# Nanobody substitutions against a bacterial MurE ligase, mutant by mutant

Target, UDP-N-acetylmuramoyl-L-alanyl-D-glutamate--2,6-diaminopimelate ligase (MurE), from Bacteria: MVGKFNVYNAMAAIAAALLEGVPLASIKQSLESVPGVDGRVEVVNEGQPYAVIVDYAHTPDGLENVLRTVNEFAKGKVLTVFGCGGDRDRTKRPIMGQIAAKYSDIVLVTSDNPRTEDPDLILKDIEAGLIEHQVNPESYQLIVDRKQAIEKAIEMASPRDVVLIAGKGHETYQLIAGEVLDFDDRIVAKDAIRGRQL

Starting binder, a nanobody (VHH): QVQLVESGGGLVQAGGSLRLSCGASGTTGPIFFMGWYRQASGKQRELVASILVDGDADYADSVKGRFTISRDNAKNTVYLQMNSLKPEDTAVYYCKAVDLIGGRSTNYWGQGTQVTVSS

Modelled complex:
């Protein structure tokens, strides 16, 4: 972190401001004035008393950077939802598991784009990193269905917790078994927040 | 409505090469996903190769290193270069396109082109 603006520092300011009741339009305007922000970070706010952040981080360094930033402002638990792509480099999977375990109170391991790979096996590779970090087995779950994982994280959130949904950012699809399925983290999170408040 | 026209199939001896083409018409911009699927007699249709609008490509394990998918976004055309063909590659090859508008996908299929690899 070489003295430059980091998009994750801007995200921390956004999340803190939302928790303090600053209007989203004001936050968005301030964010657009910060060099290096490319619109990859989304804060999902439906009036809930916990922060929900959707982020594009899908590499070990990216995940570590966003989680370090989240830990700087989180007043409650950090719940992290993430996965890894299929038919891609497998060596990062346990590394990302270790990083999630190091910086999160609760980890929900789920699907990103499994492509043609068996999604259960992708999750097992990530789990190896959680186990190596000696996490409490009750502090993580493997949930292949990404919608269910997001819903579970939001169900578990208490006031002042931070739910981080990482890997897909603004993507509006999942690539599964040769199919392109409609899927948007932001919409799923929004619906889950609204459904819980009822 | 998107329409897909496939070409380039035929009969070839093992070890030979073929190049499949699939042109898409009826769209106003580059199609999000284009791919080739194949169906051998008595088997289920399977993905061979796919490519996203940004060039990100995926391949079935059985064709890696032998087949190359590419696309020309200006023409909305996808190509499959098939080298070192084997009798096991014999199948009807189908072009698929998925248009992604407002986060909603719509699937389109071509009619298929026969590829036959003789030993």
């Amino acid at each position: 972190m070489v003295g430059k603006f980091n998009v994750y520092n801007a995200m921390a300011a956004i999340a803190a401001a939302l928790l303090e009741g600053v209007p989203l339009a004001s936050i968005k305007q301030s964010l657009e004035s910060v060099p290096g922000v490319d619109g990859r970070v989304e804060v999902v706010n439906e009036g809930q008393p916990y922060a929900v952040i959707v982020d594009y981080a899908h590499t070990p360094d990216g995940l570590e950077n966003v989680l370090r930033t989240v830990n700087e402002f989180a007043k409650g638990k950090v719940l992290t939802v993430f996965g890894c792509g299929g038919d891609r480099d497998r060596t990062k999977r346990p590394i990302m598991g270790q990083i999630a375990a190091k910086y999160s109170d609760i980890v929900l391991v789920t699907s990103d784009n499994p492509r043609t790979e068996d999604p259960d096996l992708i999750l097992k590779d990530i789990e190896a990193g959680l186990i190596e970090h000696q996490v409490n087995p009750e502090s993580y779950q493997l949930i292949v269905d990404r919608k269910q994982a997001i819903e579970k994280a939001i169900e578990m959130a208490s006031p002042r917790d931070v739910v981080l949904i990482a890997g897909k950012g603004h993507e509006t699809y999942q690539l599964i078994a040769g199919e392109v399925l409609d899927f948007d983290d932001r919409i799923v999170a929004k619906d889950a927040i609204r459904g819980r408040q009822l | 409505q998107v329409q897909l026209v496939e070409s380039g199939g035929g009969l070839v001896q093992a070890g030979g090469s073929l190049r499949l083409s699939c042109g898409a018409s009826g769209t106003t911009g580059p199609i999000f996903f284009m791919g080739w699927y194949r169906q051998a007699s008595g088997k289920q249709r399977e993905l061979v190769a796919s490519i996203l609008v940004d060039g990100d490509a995926d391949y079935a394990d059985s064709v890696k290193g032998r087949f190359t998918i590419s696309r020309d976004n200006a023409k909305n055309t996808v190509y499959l270069q098939m080298n070192s063909l084997k009798p096991e590659d014999t199948a009807v090859y189908y072009c698929k396109a998925v248009d992604l508008i407002g986060g909603r996908s719509t699937n389109y299929w071509g009619q298929g082109t026969q590829v036959t690899v003789s030993s």

MurE adds the third amino acid to the peptide of the cell-wall precursor. All the structures and binding outcomes below were computed; none was measured in a lab.

The modelled site on the target is mixed. Y173, L175 and V180 offer hydrophobic surface on strands, R88 and R115 put positive charge on loops, and E179 and D182 add negative charge. T172 and G178 sit in loops alongside.

In the starting model, binder F32 and F33 (CDR1) both packed on target V180, and F32 also packed on Y173. D56 and D58 (CDR2) formed salt bridges with R88 and R115, though D58 also sat near D87, a like charge. In CDR3, K96 paired with E179, V98 packed on V180, and S105 hydrogen-bonded to D182 through both its backbone and its side chain. The side chain of framework residue Y37 hydrogen-bonded to the backbone of G178.

Each mutant below is compared with the parent, meaning the best design up to that point.

## D58E with G103P

The first mutant carried two substitutions. D58 in CDR2 held the salt bridges to target R88 and R115, while G103 in CDR3 made only slight contact with T172 and D182. The pair was computed to be unfavorable, by a plain margin, so the starting design stayed the parent. The model did not place this mutant confidently, so its new contacts can't be read. Glutamate keeps the charge but is longer, and proline stiffens the backbone; either could have hurt, and the pairing doesn't say which.

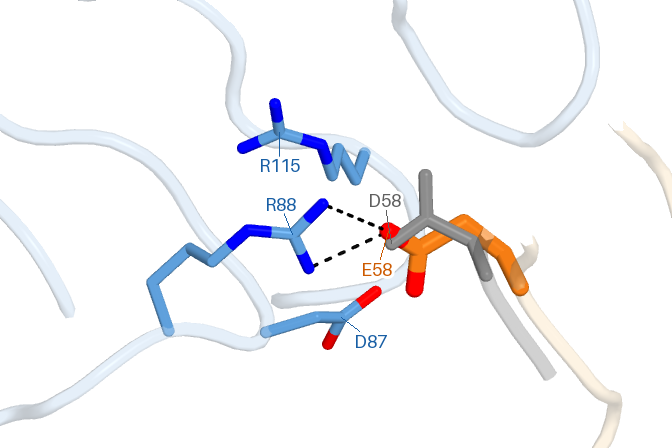
D58E near target residues D87, R88 and R115, with the old side chain in gray, the new one in orange and the target in blue. Here and below, any dashes link polar atoms that lie close in one sampled model; some don't hold up in repeat predictions, and the text doesn't count them.

## F32Y

F32 in CDR1 packed on target Y173 and V180. Tyrosine keeps the ring and adds a hydroxyl. This substitution was computed to be strongly unfavorable, and the parent was unchanged. No reliable pose came back to show where Y32 went. A likely reason is that the added polar group was poorly suited to a spot where the parent made hydrophobic contact.

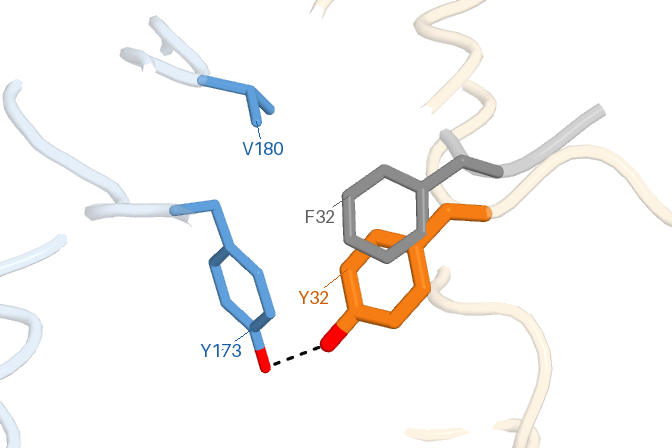
F32Y near target residues Y173 and V180.

## F33H

Next door in CDR1, F33 packed on target V180. Histidine is also aromatic, but smaller and more polar. The mutant was computed to be unfavorable, again plainly, and was not carried forward. Its contacts were too uncertain to interpret. Histidine's polarity probably made it a weaker partner for the aliphatic side chain of V180.

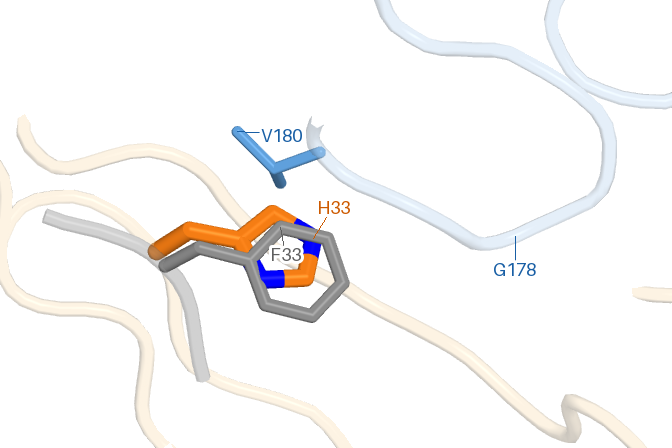
F33H near target residues G178 and V180.

## L100Y

L100 in CDR3 lay at the edge of things, lightly touching target T172, Y173 and D182. Replacing it with tyrosine was computed to be strongly unfavorable, and the parent stood. The model gave no dependable placement for Y100. Size is the simplest explanation: tyrosine is much bulkier than leucine, and there may have been no room for it here.

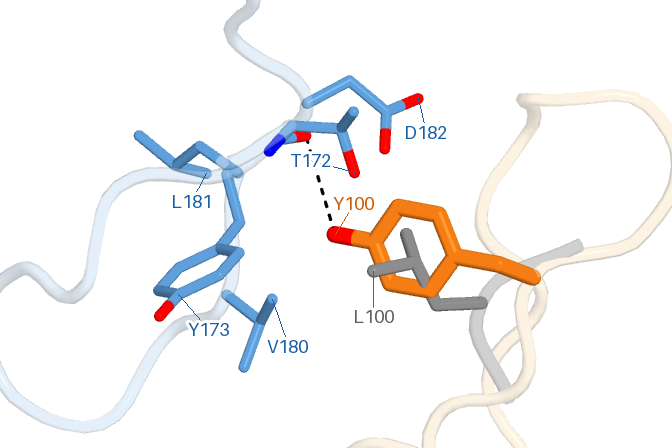
L100Y near target residues T172, Y173, V180, L181 and D182.

## F32L with F33T

This mutant changed both CDR1 phenylalanines at once: F32, which packed on target Y173 and V180, and F33, which packed on V180. Together the substitutions were computed to be strongly unfavorable, leaving the parent as it was. Neither new side chain had a trustworthy position. Both are smaller than phenylalanine, so lost hydrophobic contact is a reasonable guess, but the double change can't divide the blame.

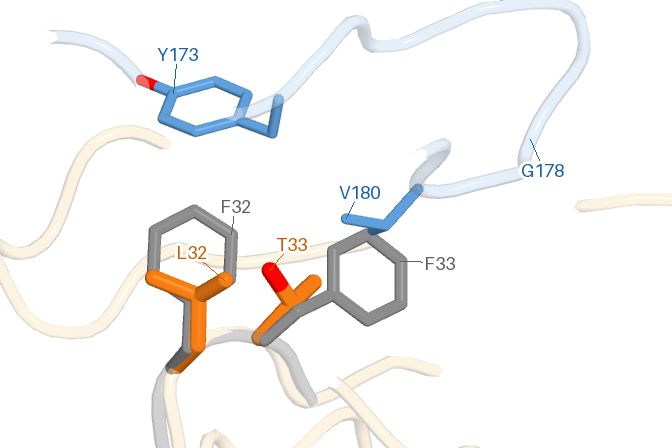
F32L and F33T, laid onto the earlier design's pose, near target residues Y173, G178 and V180.

## F32L

Here the leucine was tried alone, with F33 left in place. F32 still had its packing on target Y173 and V180 to lose. On its own the substitution was computed to be strongly unfavorable too, and the parent did not change. So F32L was enough to do serious harm in this background, and the effect of F33T remains unknown. L32 could not be placed with confidence. Leucine is hydrophobic as well, so polarity isn't the issue; the loss of the larger aromatic ring may be.

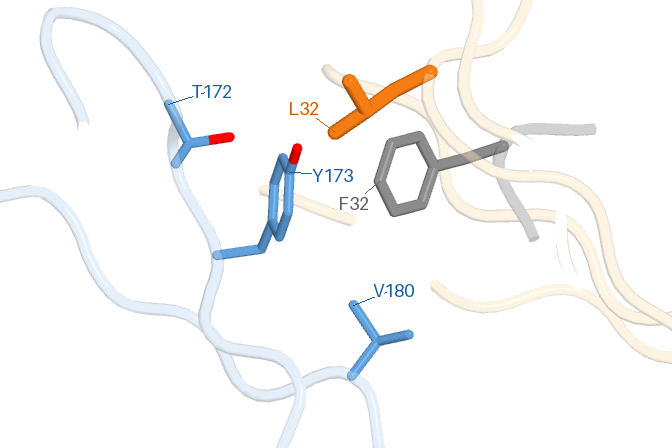
F32L near target residues T172, Y173 and V180.

## F33Y with L100Q

Two positions changed together: F33, packed on target V180, and L100, with its light contacts to T172, Y173 and D182. The combination was computed to be favorable, by a plain margin, and both substitutions were carried into a new parent. Y33 kept the packing on V180. The side chain of Q100 gained hydrogen bonds to T172, to both its backbone and its side chain. Glutamine is close to leucine in size but polar, which may suit T172 better. Since the two were never separated, neither can claim the gain.

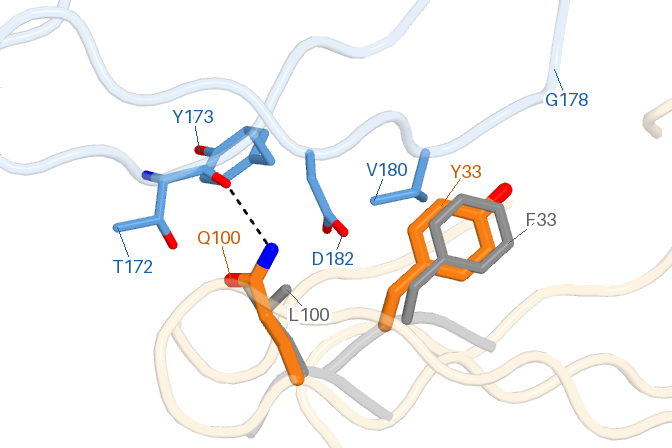
L100Q and F33Y near target residues T172, Y173, G178, V180 and D182.

## F32Y with D58Y

In the new parent, F32 packed on target Y173, and D58 kept its salt bridges with R88 and R115. Changing both to tyrosine was computed to be strongly unfavorable, so the parent held. The resulting interface could not be modelled with confidence. D58Y removes a negative charge that faced two arginines, a likely cost, but F32Y had already done badly alone in the earlier parent, so the shares stay unresolved.

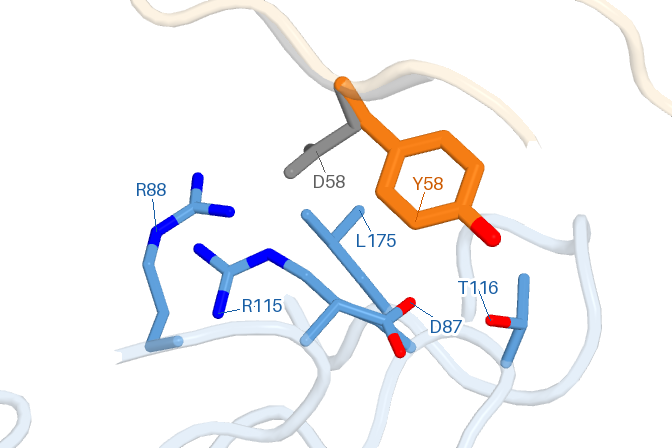
D58Y, laid onto the earlier design's pose, near target residues D87, R88, R115, T116 and L175.

## Y33N with R104W

Y33 packed on target V180, and R104 in CDR3 made slight contact with D182. This pair of substitutions was computed to be strongly unfavorable and was dropped. The model offered no firm contacts for either new residue. Asparagine lacks the ring that met V180, and tryptophan trades a positive charge near D182 for bulk. Either is a plausible culprit.

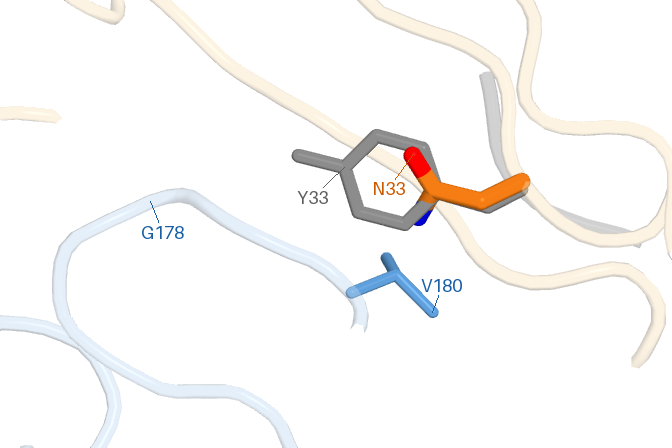
Y33N near target residues G178 and V180.

## G103D with S105V

G103 lightly touched target T172 and D182, while S105 hydrogen-bonded to D182 through its backbone and side chain. Substituting both was computed to be strongly unfavorable, and the parent remained. Again the pose was too uncertain to read. Charge and polarity offer a likely reason: aspartate brings a negative charge close to D182, and valine cannot make the side-chain hydrogen bond that serine made.

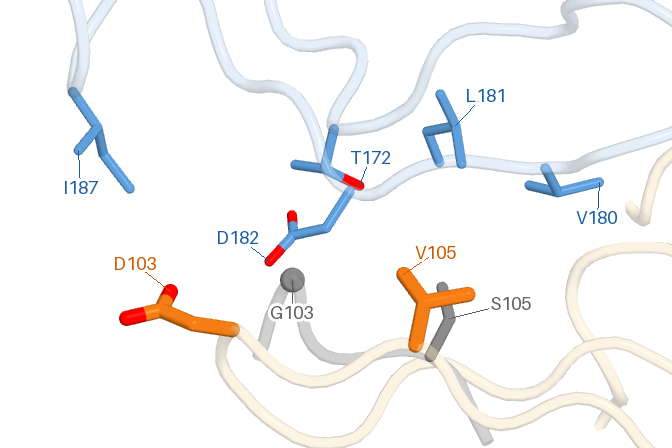
S105V and G103D near target residues T172, V180, L181, D182 and I187.

## F32M

F32 packed on target Y173 in this parent, and methionine is a flexible, non-aromatic hydrophobe. The substitution was computed to be neither favorable nor unfavorable to any clear degree, so the parent was kept. This time the contacts were readable. M32 still packed on Y173, Y33 now also packed on L175, and Q100 picked up a hydrogen bond to D182. Those extra contacts brought no clear predicted gain, and the model doesn't show why.

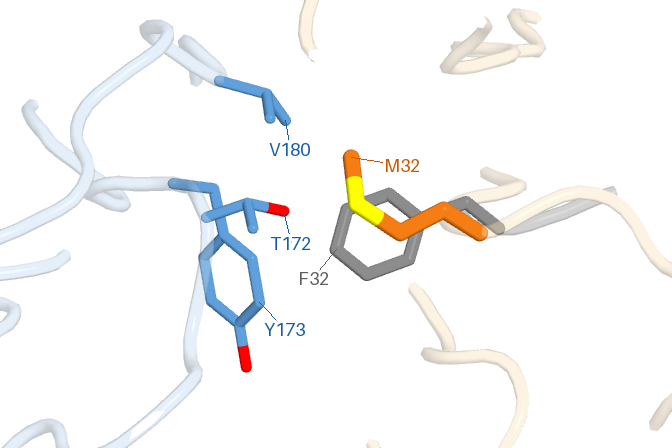
F32M near target residues T172, Y173 and V180.

## F32I with G103A

Once more F32, packed on target Y173, was replaced, this time alongside G103, which lay close to T172 and D182. The double mutant was computed to be strongly unfavorable and went no further. Its contacts were not reliably modelled. Isoleucine is hydrophobic but branched next to the backbone, and alanine adds a side chain where glycine had none. Shape could be the problem at either position.

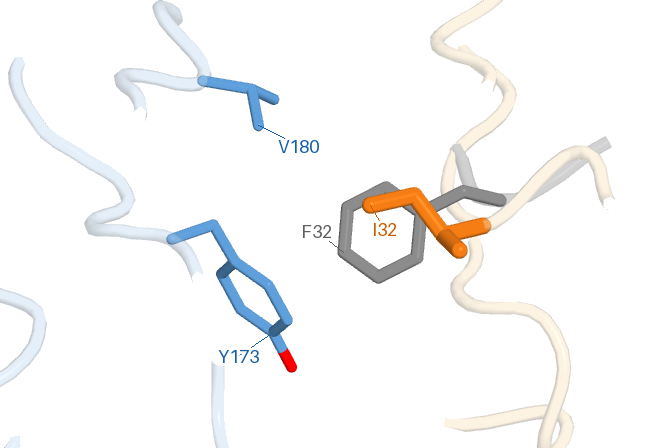
F32I near target residues Y173 and V180.

## Y33D with R104K

Y33 packed on target V180, and R104 touched D182 only lightly. The two substitutions together were computed to be unfavorable, plainly so, and the parent stood. The binder shifted on the target. D33 formed a salt bridge with R115, and K104 kept the slight contact with D182. F32 left Y173 for Y56, H170 and E171, while Y37 lost its hydrogen bond to the G178 backbone and D56 lost its salt bridge with R115. The new charge pair probably did not make up for these losses.

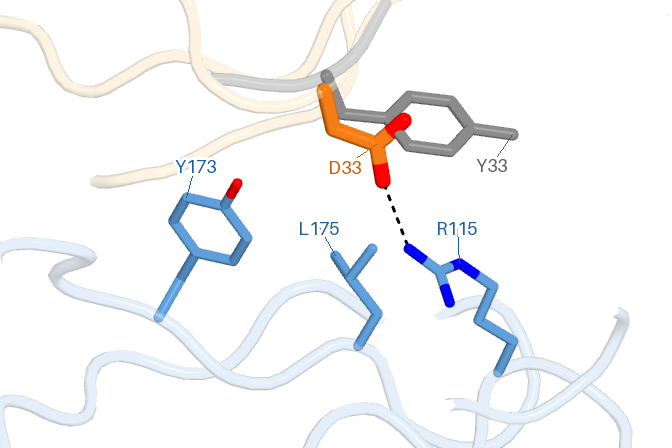
Y33D near target residues R115, Y173 and L175, with the old binder laid onto the new pose.

## F32L, now beside Y33 and Q100

Leucine returned at position 32, this time in the parent carrying F33Y and L100Q, where F32 packed on target Y173. It was computed to be favorable, by a plain margin, and F32L joined the parent. L32 kept the packing on Y173. Y33 also packed on L175, Q100 added a hydrogen bond to D182, and L52 in CDR2 now packed on Y173. The first two gains had appeared with F32M as well; only the L52 contact was new. The smaller side chain may have let L52 in, and the changed neighbors may explain why leucine now fit, but both are inferences.

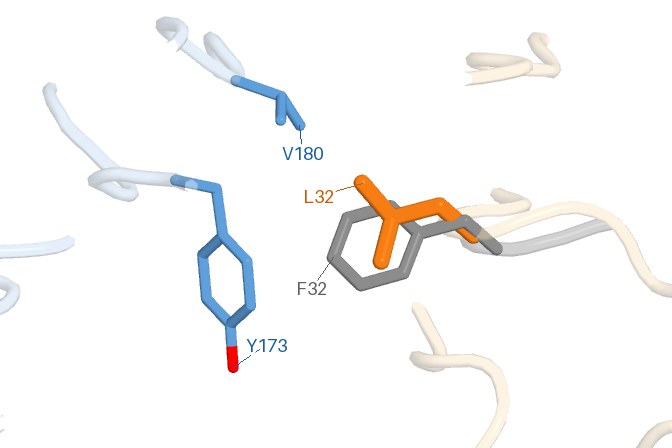
F32L near target residues Y173 and V180.

## L52N with G103N

L52 packed on target Y173, and G103 lightly touched D182. Replacing both with asparagine was computed to be strongly unfavorable, and the parent was retained. No confident contacts emerged. Swapping a hydrophobic side chain for a polar one against Y173 is a likely cost, though G103N could have contributed.

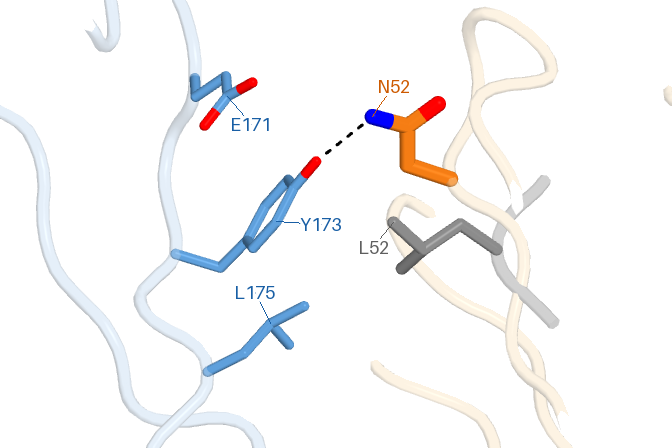
L52N near target residues E171, Y173 and L175.

## The final design

The best design was the parent carrying F32L, F33Y and L100Q. Overall it was computed to be strongly favorable compared with the start, with moderate confidence in its modelled interface.

Final binder: QVQLVESGGGLVQAGGSLRLSCGASGTTGPILYMGWYRQASGKQRELVASILVDGDADYADSVKGRFTISRDNAKNTVYLQMNSLKPEDTAVYYCKAVDQIGGRSTNYWGQGTQVTVSS

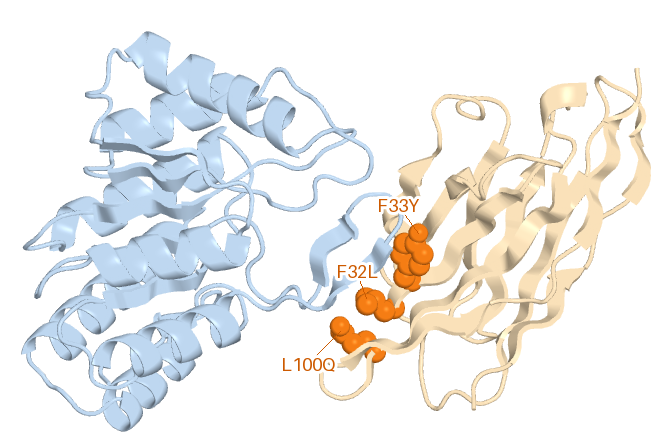
The whole final complex, with the target in pale blue, the binder in pale orange and the side chains that differ from the start as orange spheres.

## What this target wants from a binder

The predictions favor a hydrophobic side chain at position 32, facing target Y173, but the best choice depends on its neighbors. Leucine failed beside F33 and L100 and succeeded beside Y33 and Q100. Tyrosine failed alone in the first parent and again in a pair later. At 33, an aromatic ring that can pack on V180 looks best: histidine did worse alone, and threonine, asparagine and aspartate appeared only in losing pairs. At 100, the predictions favor a mid-sized polar side chain such as glutamine, which can hydrogen-bond to T172 and D182, and disfavor tyrosine.

D56 and D58 supply negative charge for R88 and R115, and keeping it is the sensible default, although D58 was changed only in pairs. The same doubt covers L52, which packs on Y173, and S105, which hydrogen-bonds to D182. G103 is best left as glycine for now: proline, aspartate, alanine and asparagine all sat in losing pairs, never alone. Y37, K96 and V98 were never varied, so their value is inferred only from their modelled contacts with G178, E179 and V180.